The most distinctive residue of this site is an asparagine, a neutral amide on a helix crowded with charges. The target is an RNA polymerase sigma-70 region 4 domain-containing protein from Eubacteriales, and the binder is an antibody Fv. All structures and binding effects here are computed, and none is measured.

Target: MKRSTIKKAMENLRAARTQVDSIERSIQNIHSGYAKDSVKASSPNFPYTEHTVVVEGYTEGEHQRALADLEIKREHWMHQVRIAERVLNRVEPEMQDILRRYYENGQTMEEIGEALGYTKGRISQKIKVFFSESKD

Starting Fv: VH: QVQLQQPGAEVVKPGASVRLSCKASGYTFTDYYMNWVKQRPGQGLEWIGNINPFTGGTNHNEKFKSKATLTADTSSSTAYMQLSSLTSDDSAVYYCARNWVFMYYLAYWGQGTTLTVSS VL: DVQMTQSPASLSVSVGETVTITCRASENINKNLAWYQQKQGKSPQLLVYAASKLAAGVPSRFSGSGSGTQYSLKINSLQSEDFGSYYCQHSFNNRLTFGSGTKLEIK

Numbering runs sequentially along each chain, without an antibody scheme. Binder residues are marked VH or VL, and unmarked residues are the target's. That asparagine is N89, which starts out hydrogen-bonded to VH Y33 and VL N94. Each round mutates the template, meaning the best design so far.

## Round 1

Changing N to R at position 52 and T to N at 55 in VH, with N to R at 32 in VL, makes predicted binding weaker. In the template, both CDR-H2 residues graze N89, and VL N32 hydrogen-bonds to N105. The variant has no reliable pose, but added arginines may suit this arginine-rich surface poorly.

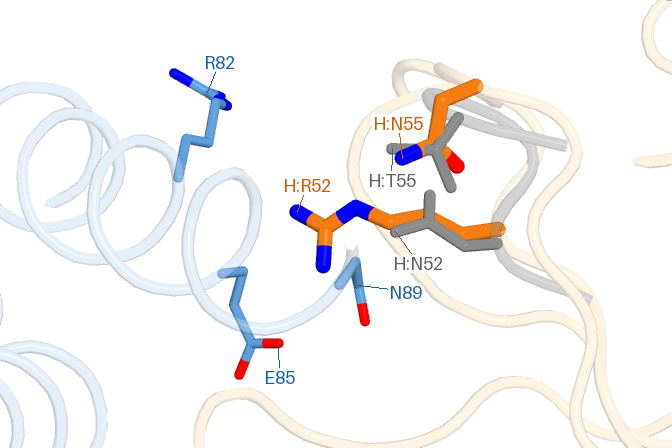
VH N to R at 52 and T to N at 55, overlaid on the template pose near R82, E85 and N89, with old side chains gray, new ones orange and target residues blue. In every panel, a dashed line is a polar contact in that particular model; the text counts only contacts that most of the models share.

## Round 2

With F to L at position 102 in VH and N to D at both 93 and 94 in VL, predicted binding is far weaker than the template's. VH F102 normally rests against R17, VL N93 against Q96 and R100, and VL N94 bonds to N89. The new pose is uncertain, though two extra carboxylates near D97 could be costly.

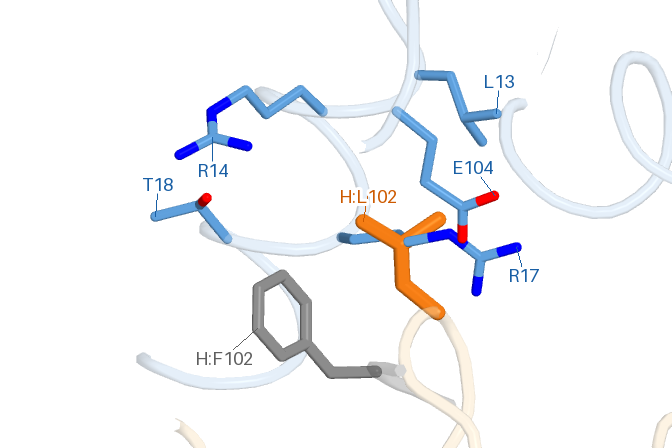
VH F to L at 102, overlaid on the template pose near R14, R17 and E104.

## Round 3

The variant with D to Y at position 31 and F to P at 54 in VH, plus N to S at 93 in VL, is a weaker predicted binder. It cannot be placed confidently. Tyrosine gives up VH D31's salt bridge to R82, and proline removes the ring lying against R86; either might matter.

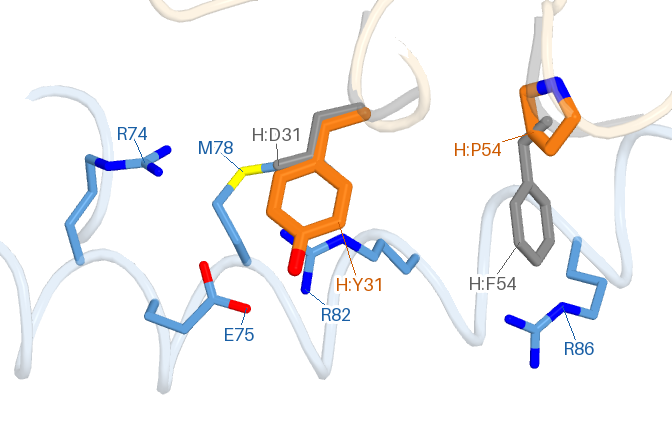
VH D to Y at 31 and F to P at 54, overlaid on the template pose near M78, R82 and R86.

## Round 4

Here is the call for VH F to R at position 54, F to G at 102 and Y to L at 104, with VL A to H at 56: predicted binding is down. No dependable pose emerges. Leucine cannot reproduce VH Y104's hydrogen bonds to E85 and R100, and VH R54 would plausibly repel R86.

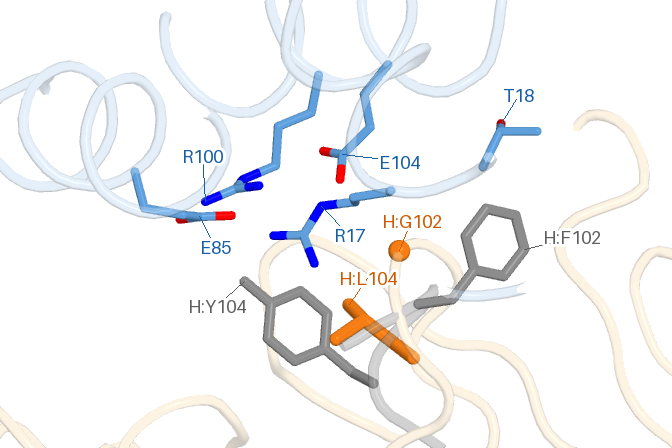
VH F to G at 102 and Y to L at 104, with R17, E85 and R100.

## Round 5

Combining VH F to L at position 102 and Y to R at 104 with VL L to V at 54 leaves predicted binding essentially unchanged. VH L102 still leans on R17 and adds a backbone bond to D21. VH R104 trades E85 and R100 for N105 and the backbone of E104, while the VL V54 backbone reaches R25. Gains and losses apparently cancel, and the template stays.

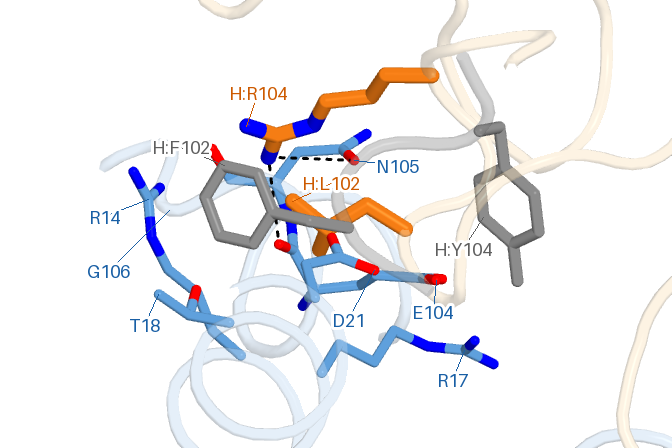
VH Y to R at 104 and F to L at 102, with the old binder overlaid on the new pose near R17, D21, E104 and N105.

## Round 6

Changing VH M to D at position 103 and Y to W at 104, with VL A to G at 56, seems to hurt predicted binding badly. The pose is unresolved. VH M103 sits at the edge of E104, where an aspartate might be repelled. Tryptophan lacks tyrosine's hydroxyl, and glycine drops the methyl that meets Q28.

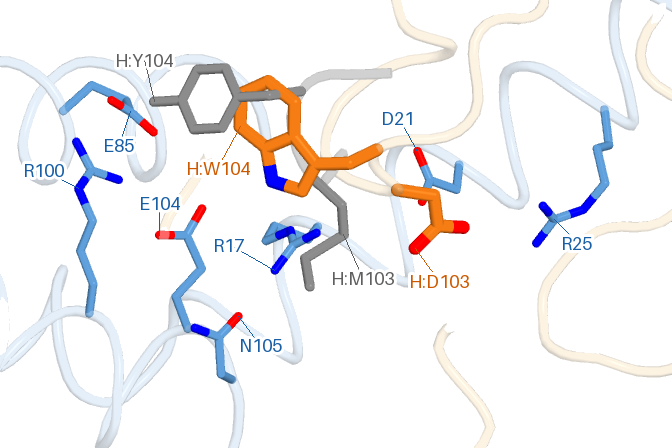
VH M to D at 103 and Y to W at 104, with E85, R100, E104 and N105.

## Round 7

Mutating VH G to Y at position 57 and Y to R at 104, with VL N to Y at 30, makes predicted binding stronger. The pose shifts. Where glycine made no lasting contact, VH Y57 lies against N89 and hydrogen-bonds to Q96. VL Y30 exchanges a bond to the N105 backbone for packing on Q107 and E111. VH R104 salt-bridges E104 despite having R17 and R100 nearby.

That arginine also appears in the neutral round 5, so the tyrosines may be supplying the gain by widening the interface. All three mutations enter the template.

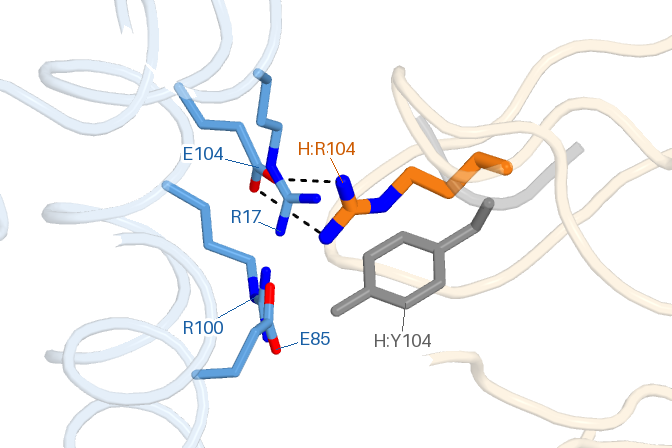
VH Y to R at 104, with R17, E85, R100 and E104.

## Round 8

With VH T to N at position 55, W to L at 100 and F to A at 102, plus VL F to L at 92, predicted binding is stronger than the template's. The pose shifts again. VH N55 keeps the bond to N89 but loses threonine's packing, VH L100 meets D21 where tryptophan met R25, and VH A102 retains R17 while its backbone bonds to D21. VL L92 only brushes R101, which phenylalanine pressed against.

Shedding three aromatics may let the loops seat better, though no single mutation can be credited. All four carry forward.

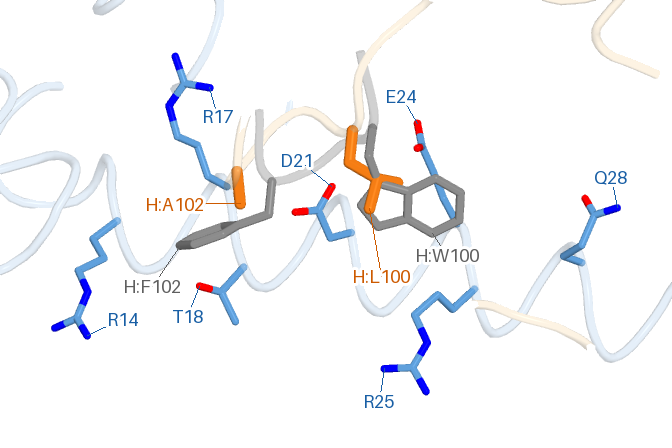
VH F to A at 102 and W to L at 100, with R17, D21 and R25.

## Round 9

The variant with VH M to L at position 103 and A to D at 107, plus VL N to T at 93, is a far weaker predicted binder. It adopts a different pose. VH L103 picks up only glancing contact with R17 and E85, VH 107 stays off the target, and VL T93 touches D97 as asparagine did. These contacts do not explain the drop.

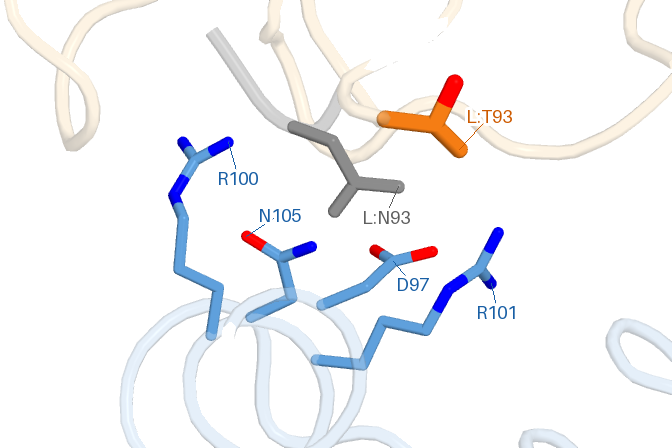
VL N to T at 93, with D97, R100 and R101.

## Round 10

For VH D to V at position 31, with VL Y to I at 30, Y to H at 49 and N to H at 93, the call is that predicted binding is sharply down. There is no trustworthy pose. Valine cannot salt-bridge R82, and the VL mutations disturb packing on Q107, E111 and D97, along with the framework's hydrogen bond to R25.

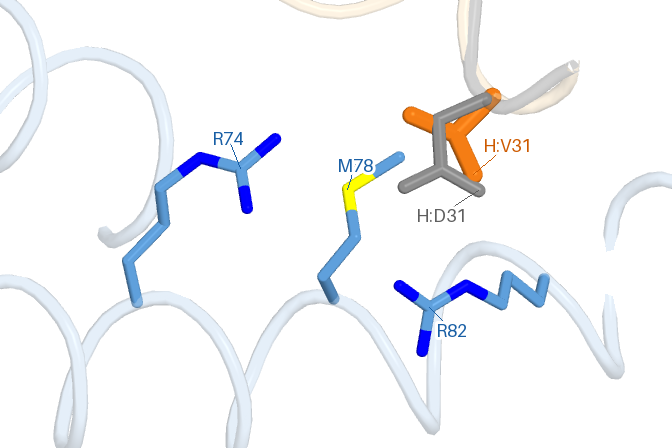
VH D to V at 31, overlaid on the template pose near R74, M78 and R82.

## Round 11

Combining VH A to D at position 107 with VL N to T at 93 and N to S at 94 greatly weakens predicted binding. VL S94 hydrogen-bonds to D97 where asparagine only skimmed R100, and VL T93 still touches D97, but the Fv sits differently. Round 9 also changes pose, which casts suspicion on the two shared mutations, VH D107 and VL T93.

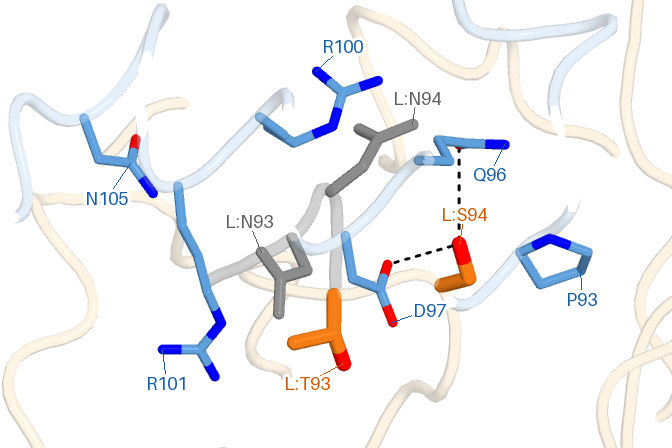
VL N to T at 93 and N to S at 94, with D97, R100 and R101.

## Round 12

Changing VH Y to F at position 33, N to V at 55 and R to Y at 104, with VL Y to H at 30, seems very damaging to predicted binding. VH 33 loses its hydrogen bonds to E85 and N89, and VH N52 and V55 also fail to bond to N89. VH Y104 bonds to R100 but forfeits the template's salt bridges to E85 and E104. VL H30 gains a bond to E111, apparently too little to offset this dismantled polar network.

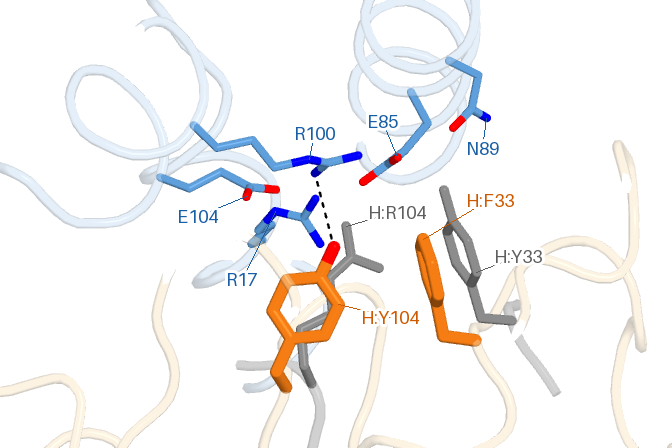
VH R to Y at 104 and Y to F at 33, with E85, N89, R100 and E104.

## Round 13

Mutating VH Y to F at position 32, Y to S at 33 and R to K at 104 makes predicted binding much weaker. The pose is uncertain. Phenylalanine lacks the hydroxyl that bonds to E24 and R74, serine is probably too short to reach E85 and N89, and lysine may span E85 and E104 less well than arginine.

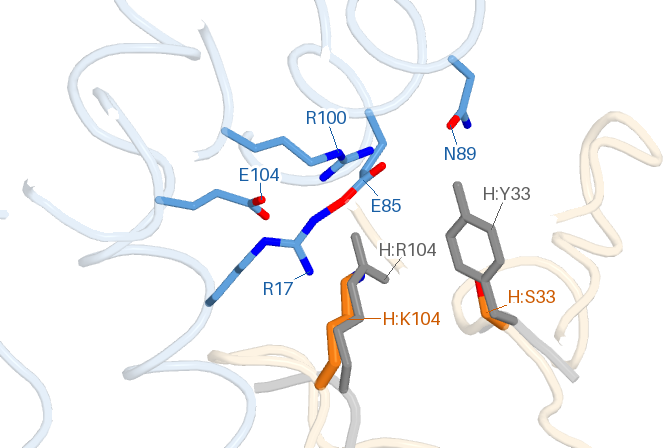
VH R to K at 104 and Y to S at 33, with E85, N89 and E104.

## Round 14

With VH A to D at position 107, plus VL K to G at 31 and N to S at 94, predicted binding is stronger than the template's. VL S94 turns a marginal contact with R100 into hydrogen bonds to both E85 and R100. The other two positions have no steady contact before or after. VH L100 and A102 gain packing on M78 and V81, while VH Y32 loses its bonds to E24 and R74.

VH D107 is therefore tolerable here, making VL T93 the likelier culprit in rounds 9 and 11, although VL G31 could be compensating. All three mutations are kept.

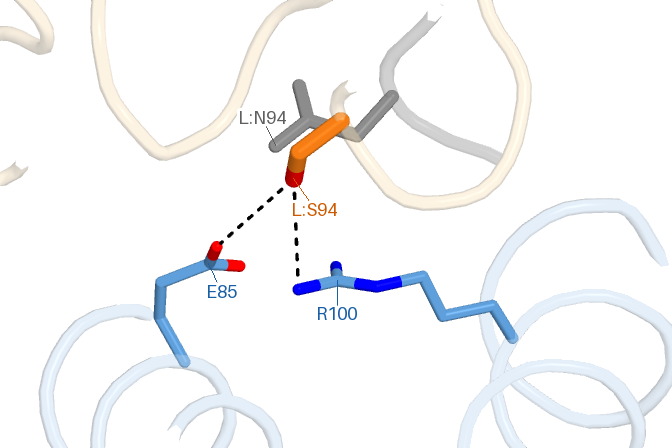
VL N to S at 94, with E85 and R100.

## What this target wants

The round 14 design is the best overall, with a confidently modelled interface and far stronger predicted binding than the start.

Final Fv: VH: QVQLQQPGAEVVKPGASVRLSCKASGYTFTDYYMNWVKQRPGQGLEWIGNINPFNGYTNHNEKFKSKATLTADTSSSTAYMQLSSLTSDDSAVYYCARNLVAMRYLDYWGQGTTLTVSS VL: DVQMTQSPASLSVSVGETVTITCRASENIYGNLAWYQQKQGKSPQLLVYAASKLAAGVPSRFSGSGSGTQYSLKINSLQSEDFGSYYCQHSLNSRLTFGSGTKLEIK

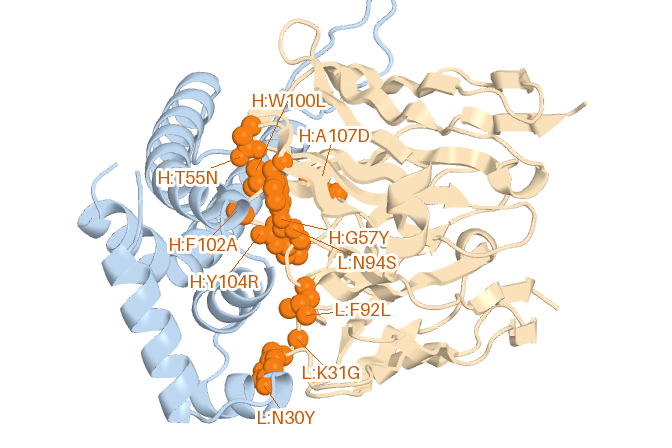
The final complex, with the target pale blue, the binder pale orange and side chains that differ from the start as orange spheres.

The predictions favor a polar network around E85 and N89: tyrosine at VH 33, asparagines at VH 52 and 55, serine at VL 94, and arginine at VH 104 bridging E85 and E104. Tyrosines at VH 57 and VL 30 extend the interface to Q96 and to Q107 and E111. Modest aliphatic side chains at VH 100 and 102 fit against M78 and V81. Around the edges, VH D31 pairs with R82, VH F54 covers R86, and VL Y49 bonds to D21 and R25.

They disfavor removing the VH Y33 hydroxyl, replacing VH D31 or F54, and adding arginines to CDR-H2. Every variant that replaces VL N93 also fares worse. Because mutations always come in groups, these preferences are inferences, best supported where they recur.